# Designing a minibinder against a DUF7674 protein

The target was a DUF7674 domain-containing protein from Paenibacillaceae. Its binding site combined a loop, the start of the helix following it, and neighbouring helical surfaces bearing several glutamates.

Target sequence: MDYEELINYLLIQFPSLKEEYLENEHMHGLPHCVYETILVPEIEVWCKTKNDNNLVKLSDFLEELLLSDDSKIKEVVNVSVLEPIVLGSKDIIPYLSRHLHEVSQQELDYWQKRYSINDN

Starting minibinder, 63 residues: SNWGNLSEEEKEEVIEKLEETVEIATNMQKGIKKMPGKRAKRMRPLLMRDLRNQLDMIEEMAQ

Every structure and binding outcome described here came from computation rather than experiment.

The binder's first helix laid Ile24 and Met28 against the target loop, which ran from His26 to Leu30. Its second helix supplied most of the other contacts, from Arg42 beside target Glu36 to Met57 beside target Tyr3. Each variant was made from, and compared with, the best design so far, called the parent. Below, residues belong to the binder unless identified as the target's.

## The middle of the second helix

Leu46Lys underperformed in silico. Leucine had rested against target Cys33 and Glu36. Lysine formed a salt bridge with that glutamate and a hydrogen bond to the backbone of target Val79, but left the cysteine, while Asn53 lost its hydrogen bond to target Glu75. The new polar interactions apparently did not repay the loss of leucine's nonpolar fit.

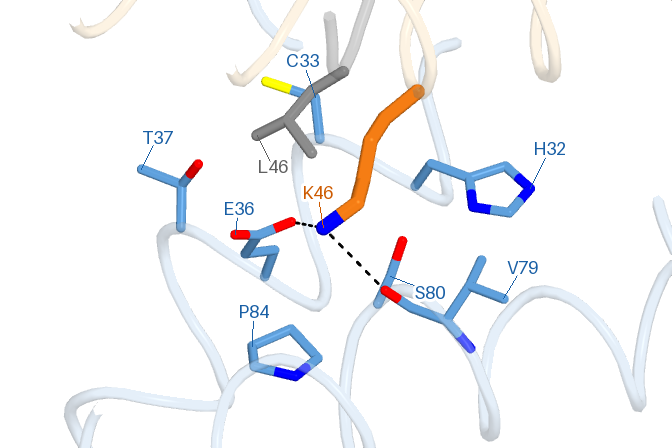
Leu46Lys near target Cys33, Glu36 and Val79, with the old side chain in gray, the new one in orange and target residues in blue. Dashes in these pictures mark polar contacts in a single prediction; a bond that most other predictions lack is treated as absent in the text.

For Arg49Tyr/Asp50Asn, the predicted effect was negative. In the parent, Arg49 lay against target His32 and Val79, and Asp50 hydrogen-bonded to the backbone of target His32 and Cys33. The variant could not be placed reliably on the target, so its contacts offered no way to apportion the loss.

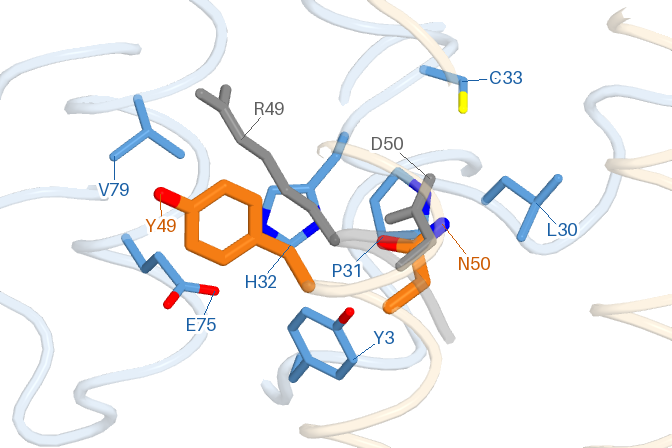
Arg49Tyr/Asp50Asn with target His32, Cys33 and Val79.

Computed binding went down sharply with Asp50Glu, and no dependable pose emerged. Glutamate kept the charge and added only a methylene group, which suggested a strict geometric requirement. Backbone NH groups exposed at the start of a helix are good partners for a carboxylate, and aspartate probably had just the reach to meet them.

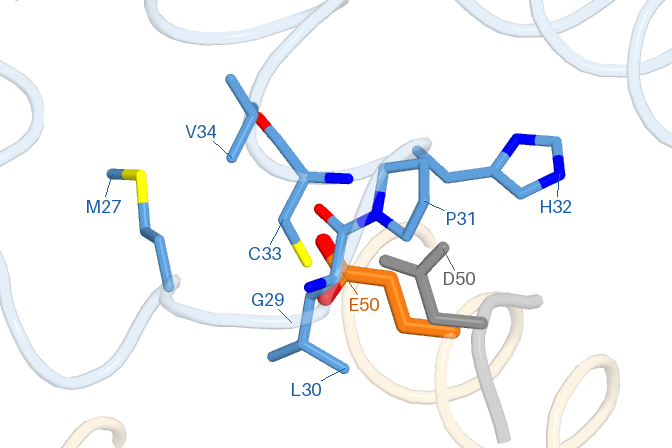
Asp50Glu laid onto the parent's pose, beside target Leu30, Pro31, His32 and Cys33.

Arg49Tyr/Gln54Phe outperformed the parent in silico by a wide margin. Tyr49 kept arginine's partners, target His32 and Val79. Whereas Gln54 had only grazed target Gly29, Phe54 settled against target Tyr3 and Glu4, and Asp50 gained a hydrogen bond to that tyrosine. Added aromatic packing was a plausible explanation, although neither replacement was tested alone. Both were carried forward. The tolerance for Tyr49 here also cast suspicion on Asn50 in the earlier pair.

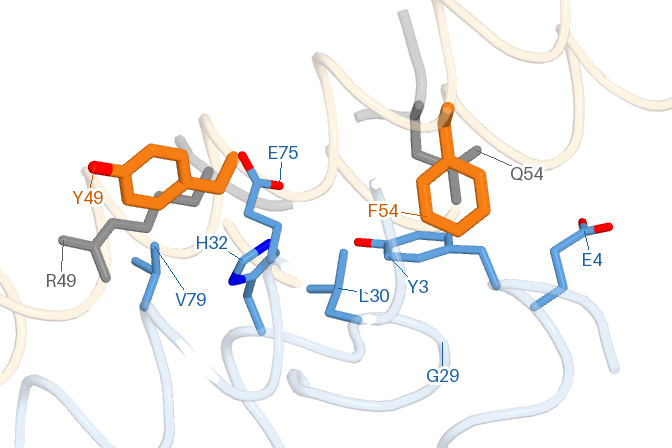
Arg49Tyr/Gln54Phe with target Tyr3, Glu4, His32 and Val79.

## The target loop and the adjoining helices

Ile24Met was predicted to strengthen binding and joined the parent. Both side chains touched target Gly29 and Leu30, but with methionine present, Met28 gained a backbone-to-backbone hydrogen bond with target His26, and Phe54 reached target Pro31. A close approach of like charges between Glu20 and target Glu4 disappeared, as did the Asn27 hydrogen bond to target Glu25. The flexible, unbranched side chain may have let the helix seat more comfortably.

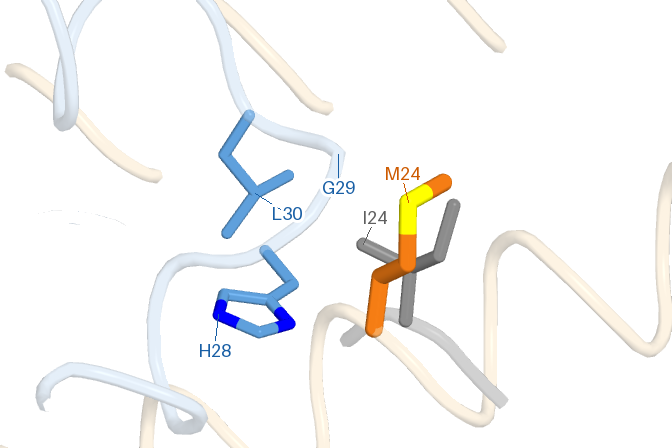
Ile24Met beside target His28, Gly29 and Leu30.

The predicted effect of Leu46Ser/Tyr49Gln was strongly negative. Ser46 traded packing against target Glu36 for a hydrogen bond to it, while Gln49 bonded to target Glu75 and left target Val79. The hydrogen bonds from Met28 to target His26 and from Asp50 to target Tyr3 were lost. Polar groups must shed water to pair up, so the new bonds may have been poor compensation for the surface that leucine and tyrosine had covered.

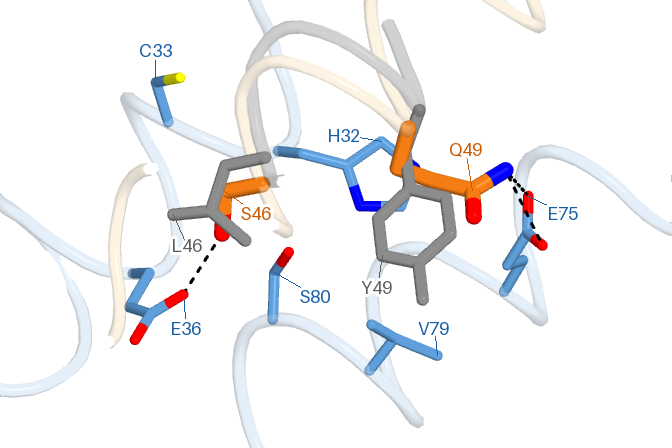
Leu46Ser/Tyr49Gln with target His32, Glu36, Glu75 and Val79.

With Gly31Ala/Arg42Lys, computed binding went down. Alanine's methyl group made fuller contact with target His26 than glycine had. Lys42, however, scarcely reached target Glu36, where arginine had provided both packing and a salt bridge, and the Met28 backbone bond was also lost. Either replacement could have been responsible, but conserving a charge had evidently not conserved its interaction.

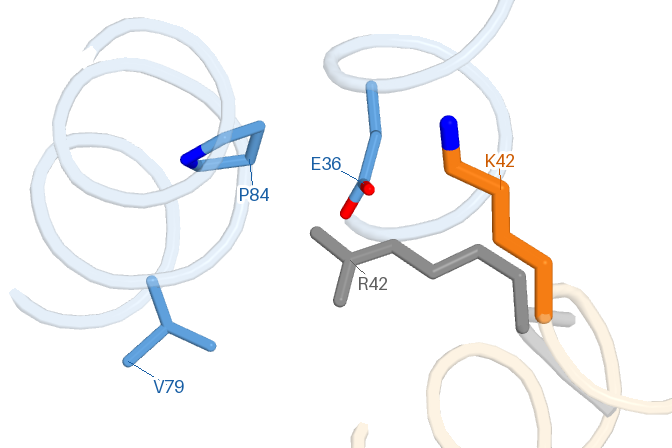
Arg42Lys near target Glu36, Val79 and Pro84.

Met28Ile was predicted to weaken binding greatly. Methionine had stretched across target His26, Met27, Leu30 and Cys33. Isoleucine retained only the histidine and leucine, and lost the backbone hydrogen bond to the loop. A shorter, branched side chain seemed unable to fill the same space, despite being similarly hydrophobic.

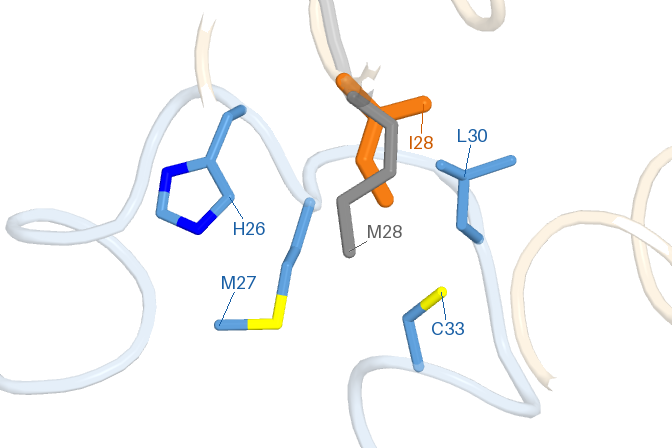
Met28Ile among target His26, Met27, Leu30 and Cys33.

## From the target's amino terminus to the centre of the site

Lys17Tyr/Tyr49Lys underperformed badly in silico. Tyr17 gave up the salt bridge to target Glu4 and made only glancing contact there. Lys49 still lay along target His32 and Val79, but Leu46 lost touch with that histidine, and Asp50 no longer bonded to target Tyr3. The cost could have come from the missing charge pair, the missing ring at position 49, or both.

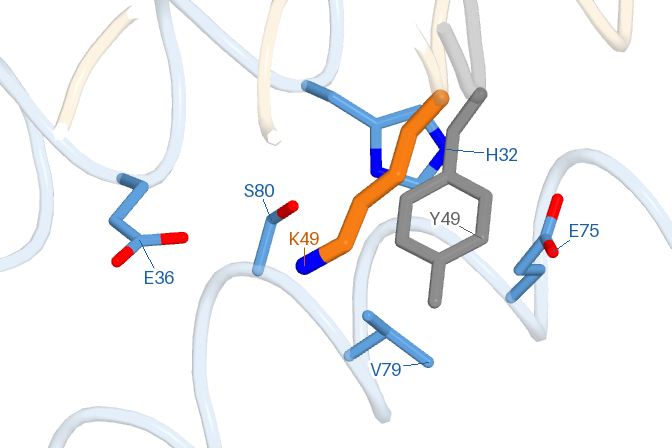
Tyr49Lys beside target His32, Glu75 and Val79.

Leu47Phe/Met57Leu had a negative predicted effect. Phe47 found no partner beyond target Leu30, which leucine had already covered. Leu57 stayed against target Glu4 and Lys72 but lost methionine's contact with target Tyr3, and the Met28 backbone bond disappeared again. Extra packing by Met43 and Tyr49 apparently did not offset these changes.

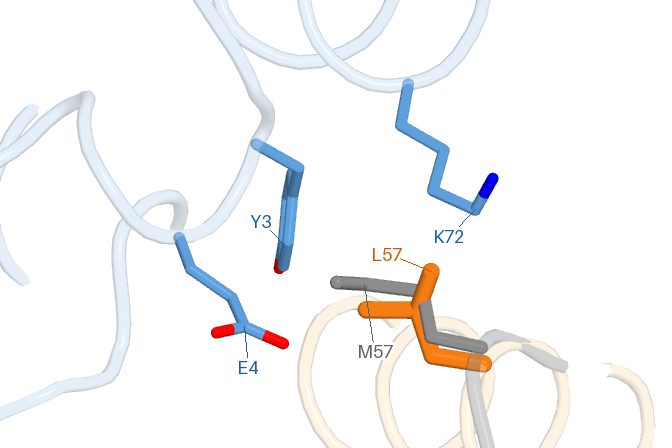
Met57Leu with target Tyr3, Glu4 and Lys72.

Computed binding fell steeply for Leu46Pro/Asp50Asn. Local contacts explained little: Pro46 kept leucine's partners, and Asn50 still bonded to the backbone of target His32 and Cys33, although it left target Pro31. Elsewhere, Arg42 lost its salt bridge. Proline may have strained the helix, and a neutral amide may have suited the target's helix start less well than a carboxylate, but the two effects could not be separated.

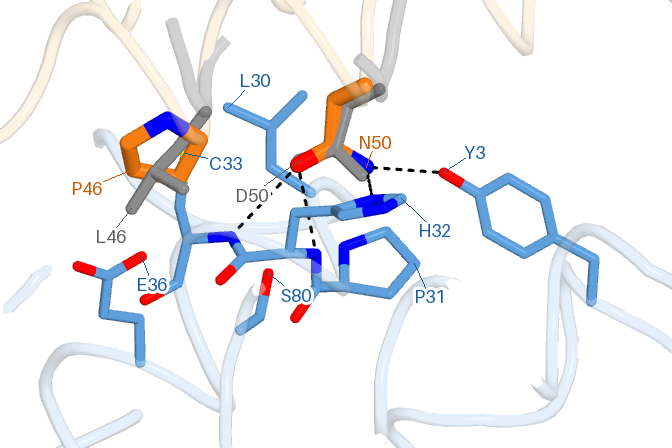
Leu46Pro/Asp50Asn with target Pro31, His32, Cys33 and Glu36.

## The acidic edge around target Glu36

Arg42Tyr/Pro45Lys raised computed binding, and this variant became the parent. Tyr42 lay against target Glu36 without arginine's salt bridge, but Arg39 took over that pairing and also hydrogen-bonded to target Thr37. Tyr49 gained contact with target Glu75. Lys45 merely brushed target Glu83, whereas proline had had no steady partner. Removing proline might have steadied the helix, or the reorganised contacts might have mattered more.

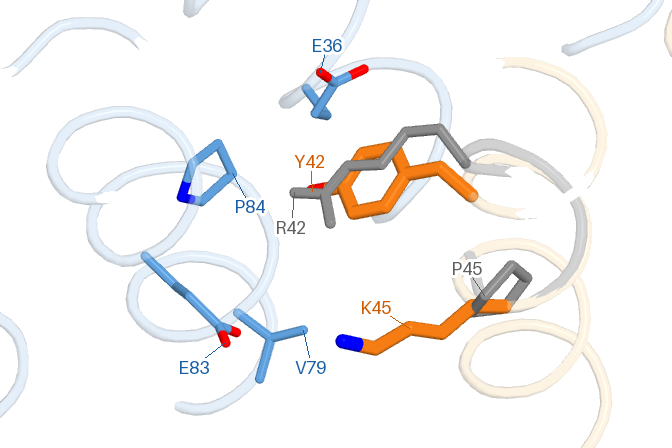
Arg42Tyr/Pro45Lys near target Glu36, Glu83 and Pro84.

Asn27His/Tyr42Asn was predicted to weaken binding. His27 largely withdrew from target His26, against which asparagine had rested. Asn42 hydrogen-bonded to target Glu36 instead of packing against it, and Arg39 lost its links to target Glu36 and Thr37. This was consistent with Tyr42 helping to position Arg39, though the replacement at 27 may have contributed to the outcome.

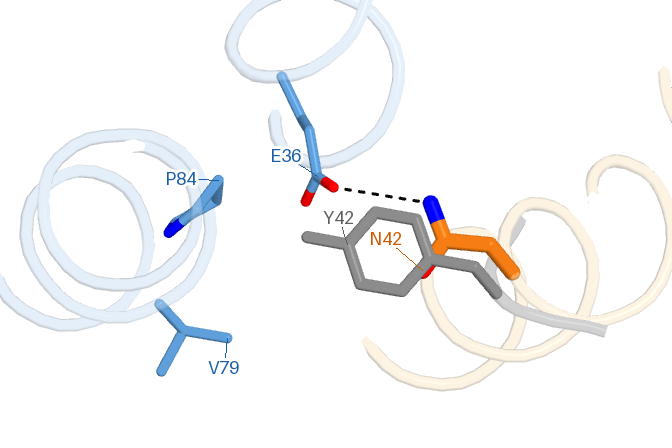
Tyr42Asn near target Glu36, Val79 and Pro84.

## The surfaces around target Leu30 and Cys33

The predicted effect of Leu46Trp/Asp50Phe was severely negative. No trustworthy arrangement of the complex was obtained. Phenylalanine's side chain could not have reproduced the hydrogen bonds of Asp50, and the large rings probably crowded target His32 and Cys33, where leucine and aspartate had fitted.

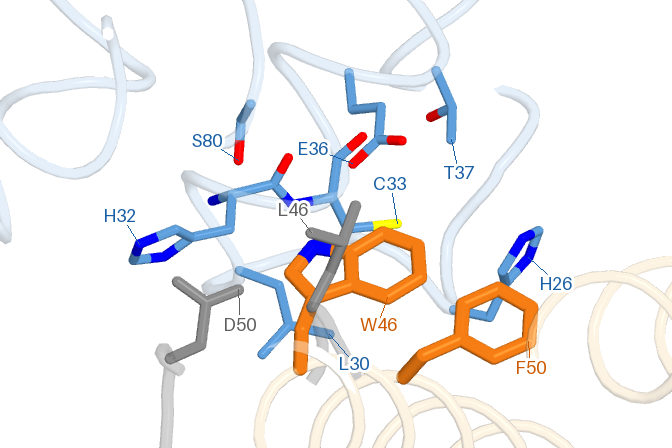
Leu46Trp/Asp50Phe with target Leu30, His32, Cys33 and Glu36.

Asp50Val/Phe54Tyr heavily underperformed in silico, also without a reliable pose. Valine removed the carboxylate that had engaged the target backbone, while tyrosine added a hydroxyl to the ring beside target Tyr3, Glu4 and Pro31. Given the other results at position 50, valine was the likelier cause, leaving Tyr54 unjudged.

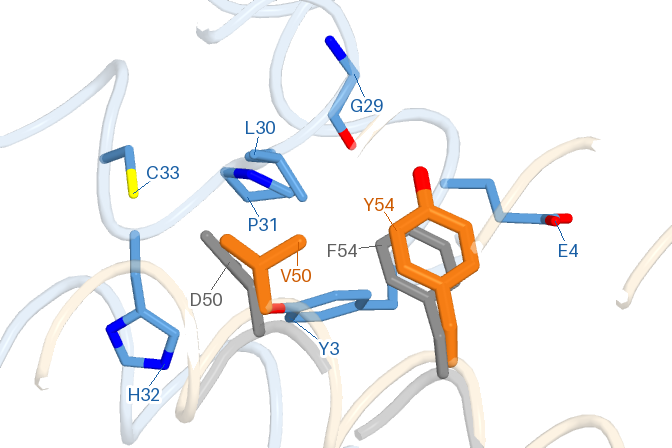
Asp50Val/Phe54Tyr laid onto the parent's pose, with target Tyr3, Glu4, Pro31 and His32.

Met28Leu lowered computed binding. Leucine preserved the backbone hydrogen bond and the packing against target His26 and Leu30, but, like isoleucine, missed target Met27 and Cys33. The shared loss pointed to methionine's reach as the useful property. The retained hydrogen bond might explain the milder penalty, although the two variants had different parents.

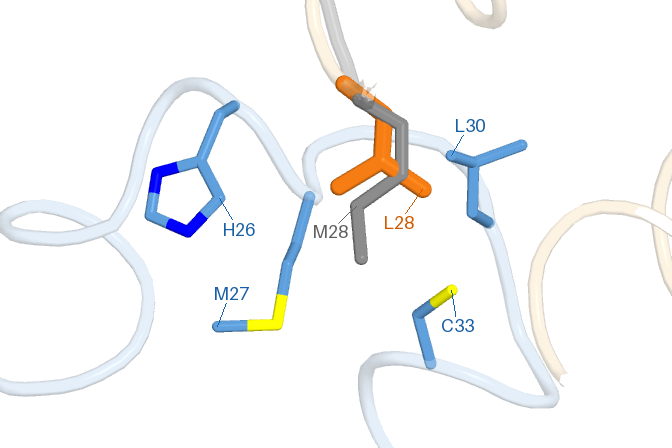
Met28Leu among target His26, Met27, Leu30 and Cys33.

## The whole interface

The best design overall carried Ile24Met/Arg42Tyr/Pro45Lys/Arg49Tyr/Gln54Phe. It far outperformed the starting design in silico, and its interface was predicted with confidence.

Final sequence: SNWGNLSEEEKEEVIEKLEETVEMATNMQKGIKKMPGKRAKYMRKLLMYDLRNFLDMIEEMAQ

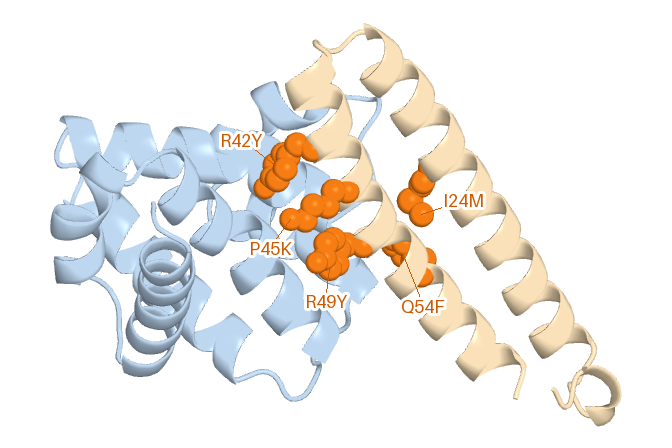
The final complex, with the target in pale blue, the binder in pale orange and side chains differing from the start as orange spheres.

Above all, the predictions favored aspartate at binder position 50, facing the backbone of target His32 and Cys33. Every variant that replaced it fared worse, even the lone change to glutamate. Around it, they favored nonpolar and aromatic side chains: Leu46 over target Cys33, Tyr49 against target His32 and Val79, and Phe54 and Met57 beside target Tyr3. Much of that evidence came from paired replacements.

Along the target loop, the predictions preferred long, flexible methionines at binder positions 24 and 28. At the acidic margins, they favored designs with Lys17 paired to target Glu4, and with Tyr42 and Lys45 together, where Arg39 paired with target Glu36. They argued against branched side chains at 28, against lysine at 46, and against combinations putting proline or bulky rings at the centre or trading established packing for new polar contacts.